Shaping a minibinder against the tryptophan synthase alpha chain

The starting design was a 63-residue minibinder that laid its beta strands across helices and loops of the tryptophan synthase alpha chain from Flavobacteriales. All structures and outcomes described here were computed, and none was tested by experiment.

Target sequence: MNTLDQLFKHKKNNLLAIYFTAGYPKLDDTPKIIKALEKSGSDLIEVGIPYSDPLADGSVIQKTSEQALKNGLTIDVLFQQLASVQPLQTPILLMGYYNQLMKYGLEKFLQNCKKTNVSGLIIPDMPVEIYQEQHQAMFEAYDQKVVFLVTPKTSEERAQKLIDGTTGFVYIVSNSATTGTSNSAYNESFLKRIKEKQLSKPSLVGFGIATATDYQKATKFANGAIIGSAFLKMLGESENLDQAIEQFIYSIKTKEA

Starting binder sequence: MVYKIPDGYEVEIFKIDEDIYAQISKNGKPILFIPMIDPEKVKNMSEEELADLGWKLYKKWKD

Computed backbone of the complex, before any changes:
């Protein structure tokens, strides 16, 4: 059973996923961050492959990608690092862009994902129709889940196609630019509409999740939340990654314990 | 429809909702997936014109 399926079978609520950029802050930090996240109780780890033009990323993620590329991060280096952290119980997803993965060689990429215990992929710019028509059989052969994004701007028909095609979880994008603005009311309305669909598939809310309060709100509407930019900012300011990561996870979860 | 180009290249046009893409393949393997982002330029093009544009964009991208 794929490790992502095992996670969702055993834990239905209050899931916490953490996103970070491979090769950031330093090239060799990636294995340390992964192990610290597992030790600190992150339920799911999303590792971003740095790319020079990430269309769906926020400004913090773009800057960390630029630094990671300057640090020497490549897809082959990432797979070496992923091999070095095994055995790992916490599911890992990789986030990458379609042409980036195609240039590497998509089957080679999926084969290496299987060899290094990756559970699935987030490919924001790959249309679900292209996945289903051209790639689904290969993803299944290498035991890789796929995650599609649904946003407030996504039409109802498009959203249903994305939900139907997702084999991992539905990634619900929050468009909140700041906490406590009129955008917060818009995000709650969208999150409510998604919850009312009573999805048969797991869902996580991402983008704009920064605090324990944001996390708690997200878990009322979905199975959990994804935190990225706030975590990356903390990494950039930290001298002791193990302590900083533990404290970050604790600060997000303590109001629930 | 697949549009054949010399040296084993092919271009296929995908229309997904309101978006238009050109997929470039070499020897039957997809190598690039190009979003056609200029709506004024592309809205009245035939598939053959879109495929030609996609091929020109690919050649420019390689440079």
């Amino acid at each position: 059973m794929n490790t992502l399926d095992q996670l969702f079978k055993h834990k239905k609520n209050n899931l916490l996923a953490i996103y970070f950029t491979a090769g950031y802050p330093k090239l060799d930090d990636t294995p340390k961050i992964i192990k610290a996240l597992e030790k600190s109780g992150s339920d799911l780890i999303e590792v971003g492959i740095p790319y020079s033009d990430p269309l769906a990323d926020g400004s913090v993620i773009q800057k960390t990608s630029e630094q990671a590329l300057k640090n020497g991060l490549t897809i082959d280096v990432l797979f070496q690092q992923l091999a070095s952290v095994q055995p790992l119980q916490t599911p890992i997803l990789l986030m990458g862009y379609y042409n980036q993965l195609m240039k590497y060689g998509l089957e080679k990429f999926l084969q290496n994902c299987k060899k290094t215990n990756v559970s699935g992929l987030i490919i924001p710019d790959m249309p679900v129709e292209i996945y289903q028509e051209q790639h689904q059989a290969m993803f299944e052969a290498y035991d890789q889940k796929v995650v599609f994004l649904v946003t407030p701007k996504t039409s109802e028909e498009r959203a249903q196609k994305l939900i139907d095609g997702t084999t991992g979880f539905v990634y619900i994008v929050s468009n909140s630019a700041t906490t406590g603005t009129s955008n917060s009311a818009y995000n709650e309305s969208f999150l409510k509409r998604i919850k009312e669909k009573q999805l048969s598939k797991p869902s996580l809310v991402g983008f704009g999740i920064a605090t324990a309060t944001d996390y708690q709100k997200a878990t009322k509407f979905a199975n959990g939340a994804i935190i990225g930019s706030a975590f990356l900012k903390m990494l950039g300011e930290s001298e002791n990654l193990d302590q900083a990561i533990e404290q970050f996870i604790y600060s997000i979860k303590t109001k629930e314990a | 429809m697949v549009y054949k180009i010399p040296d084993g290249y092919e271009v296929e046009i995908f229309k997904i909702d309101e978006d238009i893409y050109a997929q470039i393949s070499k020897n039957g393997k997809p190598i690039l997936f190009i979003p056609m982002i200029d709506p004024e330029k592309v809205k009245n093009m035939s598939e053959e014109e879109l495929a030609d544009l996609g091929w020109k964009l690919y050649k420019k991208w390689k440079d």

The binder's Phe14, Ile16, Tyr21 and Phe33 covered a hydrophobic patch formed by the target's Tyr98, Pro127 and Ile130. Binder Leu32 rested against target Asn99, which also hydrogen-bonded to the backbone of Phe33. The binder's Gln23 made a hydrogen bond to the target's Gln134, and its Asp17 a salt bridge to Arg158. Each new design was built from the best so far, the working design, and compared with it. All changes were in the binder.

The first design changed isoleucine 16 to leucine and proline 30 to methionine. The model judged it far less likely to bind. Ile16, on the second strand, had lain against the target's Pro127 and Ile130, while Pro30, on the fourth, had grazed Met102 and Gln134. No reliable binding arrangement emerged, and either change could have been responsible.

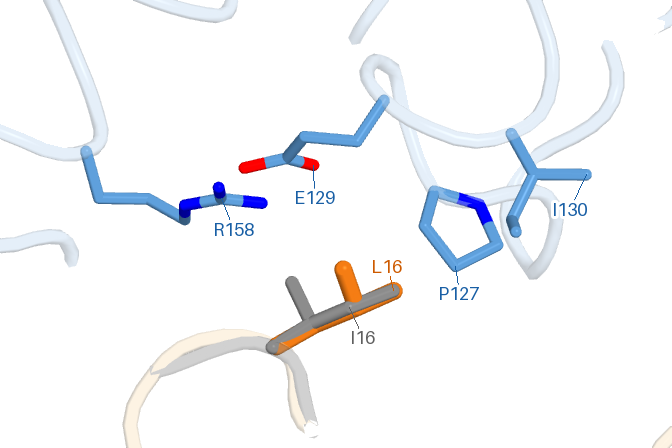
Isoleucine 16 to leucine, overlaid on the earlier pose near target Pro127, Glu129, Ile130 and Arg158, with the old side chain gray, the new one orange and target residues blue. Throughout, dashed lines are the polar contacts of just the one model drawn; the text goes by what most predictions agree on, which may be fewer bonds.

Next, glutamine 23 went to asparagine and phenylalanine 33 to tyrosine. Predicted binding became much less likely, and the binder's placement was uncertain. The shorter amide on the third strand may have fallen short of the target's Gln134, or the added hydroxyl may have suited the hydrophobic patch poorly.

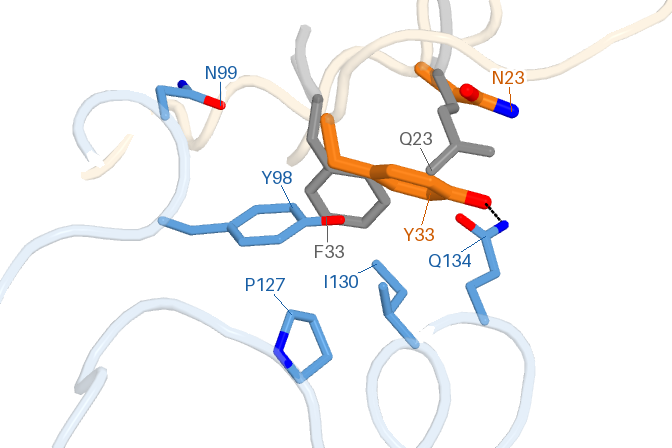
Glutamine 23 to asparagine and phenylalanine 33 to tyrosine, with target Tyr98, Asn99, Pro127, Ile130 and Gln134.

Changing aspartate 17 to glutamate and tyrosine 21 to valine made binding far less likely, by the model. No dependable pose was found. Glutamate kept the loop's negative charge but could have misaligned it with the target's Arg158, and valine offered less surface to cover Pro127.

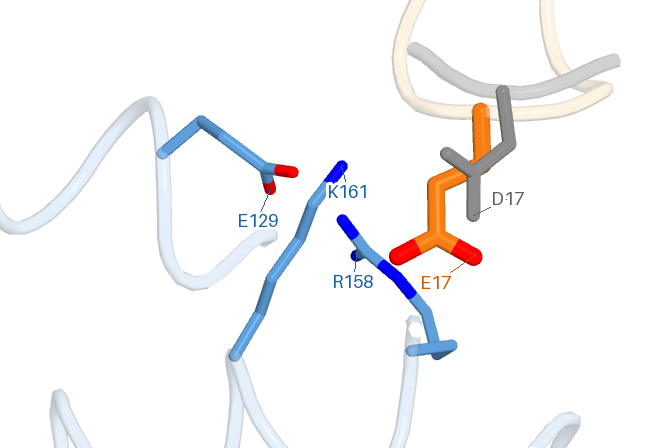
Aspartate 17 to glutamate, overlaid on the earlier pose beside target Glu129, Arg158 and Lys161.

The fourth design changed phenylalanine 14 to histidine. It was more likely to bind, by the model, and became the working design. Both rings lay against the target's Ile130, so the contacts did not explain the gain. A smaller, more polar ring may have better suited a spot near the target's Glu133 and Gln134.

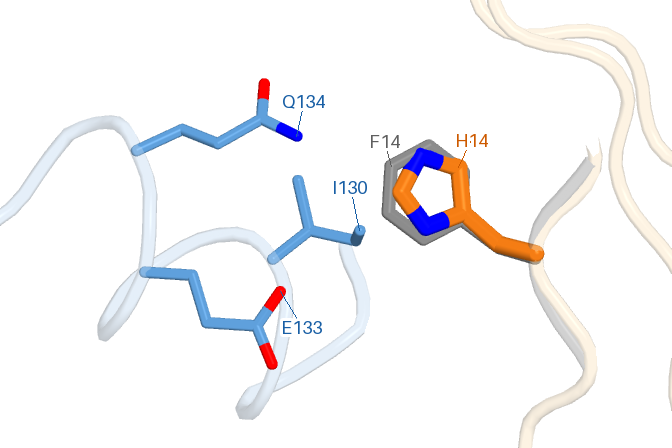
Phenylalanine 14 to histidine, with target Ile130, Glu133 and Gln134.

With aspartate 17 changed to asparagine and phenylalanine 33 to valine, the modelled chance of binding fell sharply. The binder could not be placed with confidence. Asparagine lacked the charge for a salt bridge to the target's Arg158, and valine may have been too short to span Tyr98, Pro127 and Ile130.

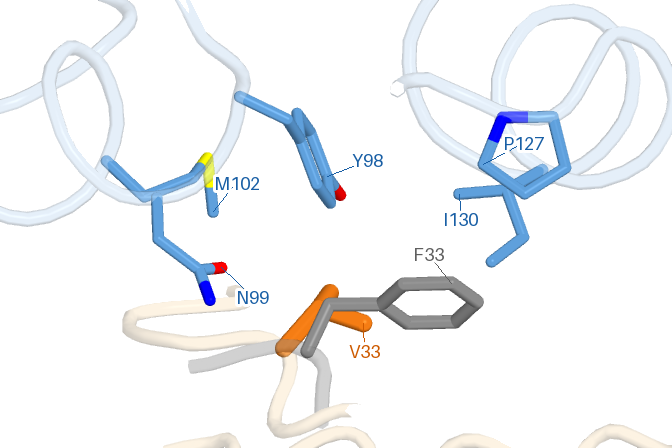
Phenylalanine 33 to valine, with target Tyr98, Asn99, Met102, Pro127 and Ile130.

Another design took histidine 14 to methionine and glutamine 23 to serine. The model rated it much less likely to bind and found no convincing pose. The ring on the target's Ile130 and the amide that reached Gln134 were removed together, so their effects could not be separated.

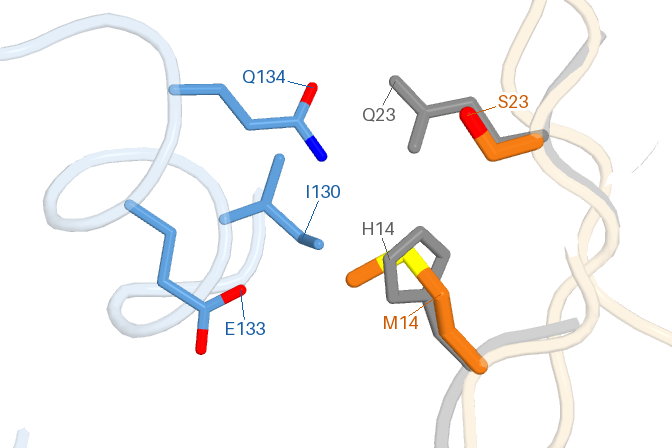
Histidine 14 to methionine and glutamine 23 to serine, overlaid on the earlier pose near target Ile130, Glu133 and Gln134.

Glutamine 23 to aspartate, made alone, left the binder far less likely to bind in the prediction. This single change was enough to unsettle the pose. Aspartate is shorter, charged and unable to donate a hydrogen bond, which suggested that the partnership with the target's Gln134 needed a long, neutral amide.

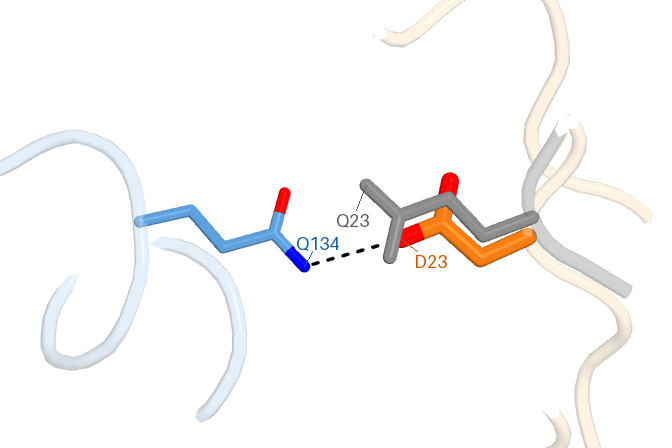
Glutamine 23 to aspartate, with target Gln134.

The eighth design combined glutamine 23 to leucine with phenylalanine 33 to tyrosine. By the model, binding was much less likely, and no trustworthy pose remained. Leucine's side chain could not hydrogen-bond to the target's Gln134. Tyrosine had again accompanied a change at position 23, so its own effect stayed unknown.

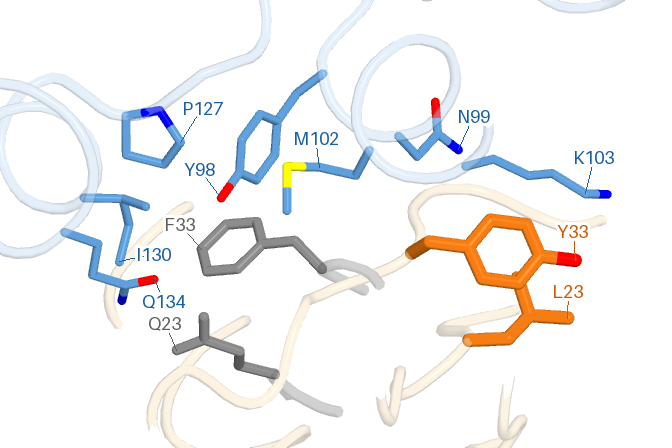
Glutamine 23 to leucine and phenylalanine 33 to tyrosine, with target Tyr98, Asn99, Met102, Pro127, Ile130 and Gln134.

Isoleucine 16 to asparagine and phenylalanine 33 to asparagine together gave a design predicted to be far less likely to bind. Its position on the target was unresolved. Both original side chains had covered the target's Pro127 and Ile130, where polar amides would probably have shed water without finding replacement partners.

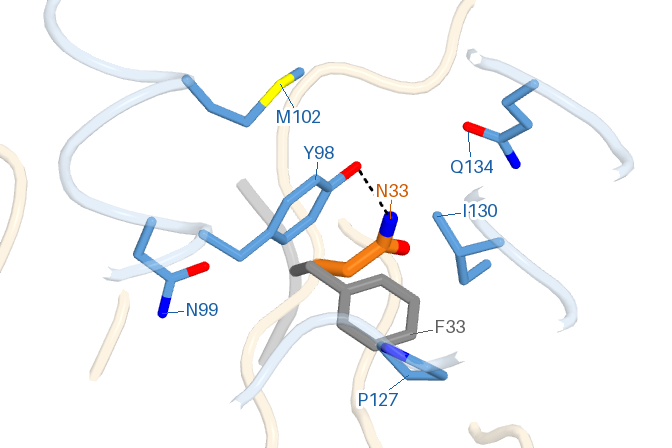
Phenylalanine 33 to asparagine, with target Tyr98, Asn99, Pro127 and Ile130.

When tyrosine 21 went to leucine and leucine 32 to methionine, the computed likelihood of binding dropped steeply. The model could not settle on a pose. Both replacements were hydrophobic, so shape may have mattered, whether the flat ring on the target's Pro127 or the branched chain on Asn99.

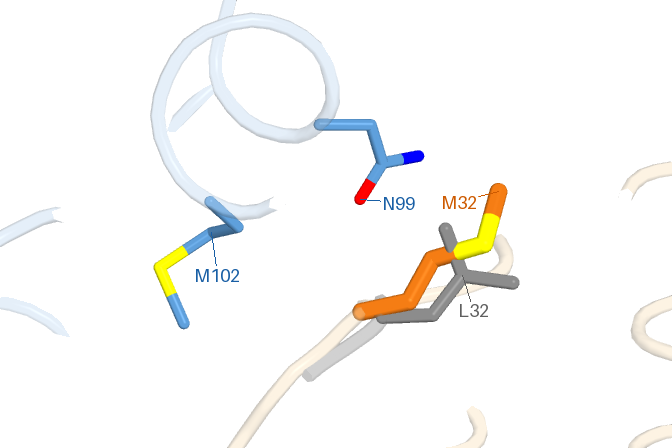
Leucine 32 to methionine, with target Asn99 and Met102.

The eleventh design changed leucine 32 to phenylalanine and phenylalanine 33 to leucine. The model found it more likely to bind, and both changes joined His14 in the working design. Phe32 still rested on the target's Asn99. Leu33 kept Tyr98, Pro127 and the backbone hydrogen bond to Asn99, though it lost touch with Ile130, and binder Ile16 gained contact with target Glu129. Shifting bulk along the fourth strand may have seated it better, but neither change could be credited alone.

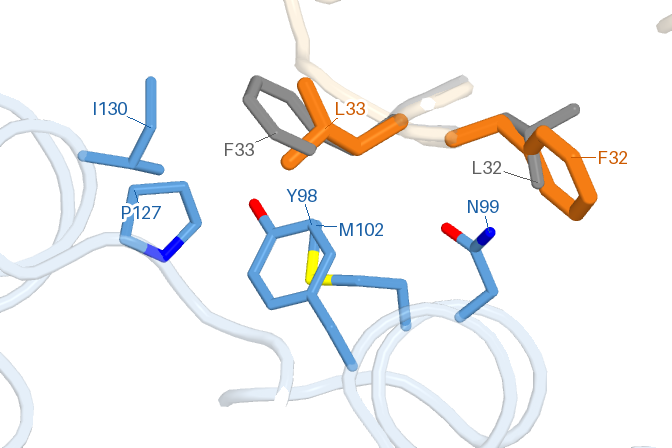
Leucine 32 to phenylalanine and phenylalanine 33 to leucine, with target Tyr98, Asn99, Met102, Pro127 and Ile130.

Returning histidine 14 to phenylalanine made the design less likely to bind, by the model, so histidine stayed. Contact with the target's Ile130 persisted, leaving the cause unclear, but the preference for histidine had now held in two backgrounds.

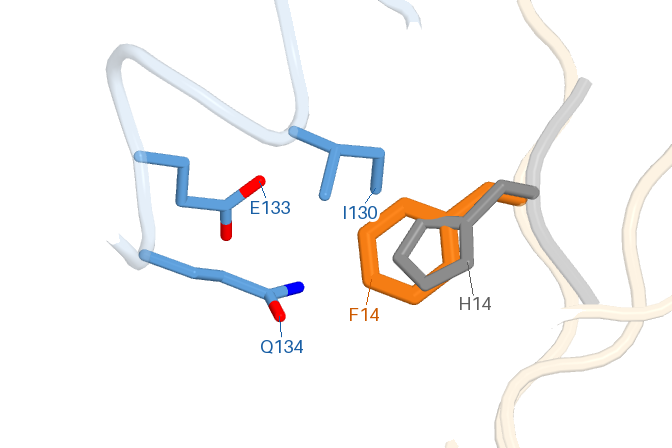
Histidine 14 to phenylalanine, with target Ile130, Glu133 and Gln134.

Then came glutamate 12 to arginine and serine 25 to phenylalanine. Binding was predicted to be more likely, and this became the working design. Neither original residue had held a steady contact, nor did Arg12, and Phe25 only brushed the target's Gln134. Elsewhere, binder Gln23 gained a hydrogen bond to target Tyr98, Pro30 settled onto Met102, and Leu33 reached Ile130. The benefit therefore seemed indirect and could have come from either change.

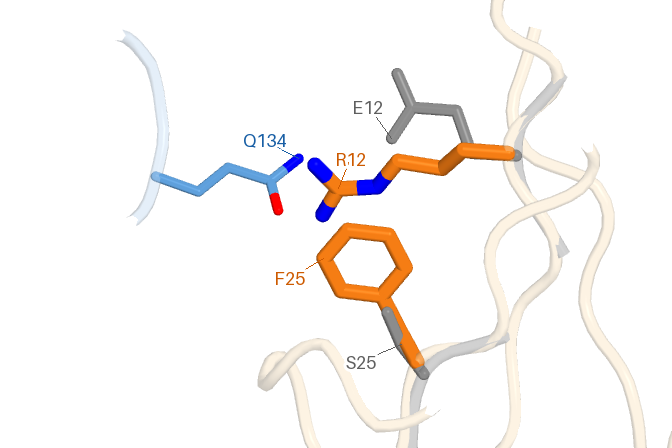
Glutamate 12 to arginine and serine 25 to phenylalanine, with target Gln134.

A further design changed proline 30 to methionine and proline 35 to tryptophan. It was far less likely to bind, according to the model, and was set aside. Met30 left the target's Met102 for Tyr98, Ile130 and Gln134, while Trp35 lay on Leu55 as proline had. Binder Trp61 gained contact with Asn99, but Gln23 lost its hydrogen bonds and Leu33 lost Ile130. Methionine may have crowded out Gln23, although removing either proline could also have loosened the strand.

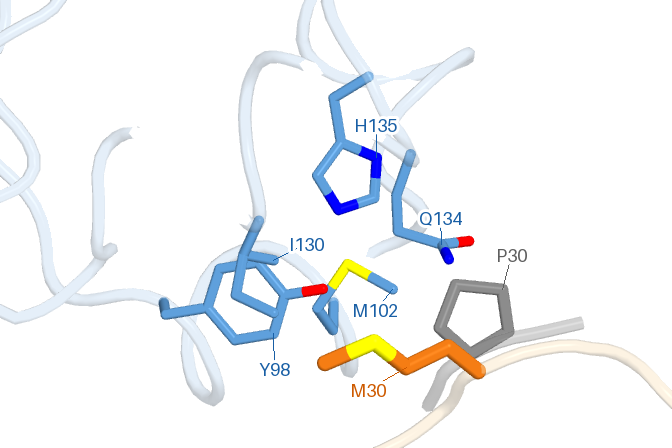
Proline 30 to methionine, with target Tyr98, Met102, Ile130, Gln134 and His135.

Changing aspartate 17 to glutamate and leucine 33 to serine made predicted binding much less likely. Glu17 still touched the target's Arg158 but lost the salt bridges that aspartate had by then formed with Arg158 and Lys161. Ser33 kept Tyr98 and the backbone hydrogen bond but gave up Pro127 and Ile130. New contacts from binder Ile16 and Gln23 to Ile130, and from Trp61 to Asn99, apparently did not compensate.

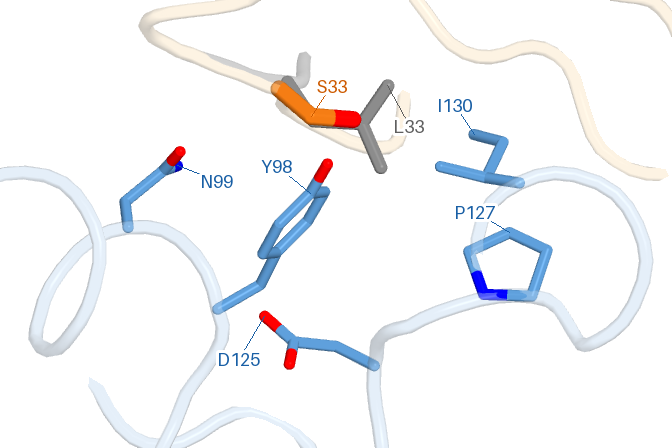
Leucine 33 to serine, with target Tyr98, Asn99, Asp125, Pro127 and Ile130.

The best design overall was the thirteenth, carrying Arg12, His14, Phe25, Phe32 and Leu33. The model placed it confidently and rated it far more likely to bind than the starting design.

Final binder sequence: MVYKIPDGYEVRIHKIDEDIYAQIFKNGKPIFLIPMIDPEKVKNMSEEELADLGWKLYKKWKD

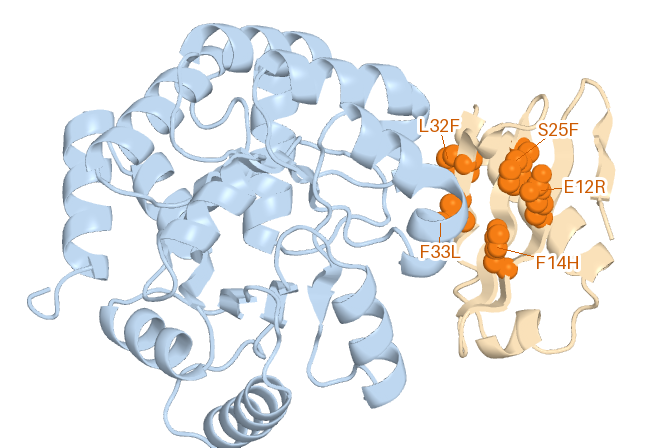
The final complex, with the target pale blue, the binder pale orange and side chains that differ from the start as orange spheres.

The predictions favored a binder that covered the target's Tyr98, Pro127 and Ile130 with Ile16, Tyr21 and Leu33, and set histidine rather than phenylalanine beside Ile130 at position 14. Target Asn99 took a backbone hydrogen bond from position 33 and hydrophobic cover from Phe32. The favored polar partners were glutamine at 23, reaching Tyr98 and Gln134, and aspartate at 17, pairing with Arg158 and Lys161. Binder Pro30, Pro35 and Trp61 completed the interface on Met102, Leu55 and Lys103. The predictions argued against replacing Gln23 or Asp17, putting small or polar side chains at 33, or exchanging the fourth strand's prolines for bulky residues, though most of that evidence came from paired changes.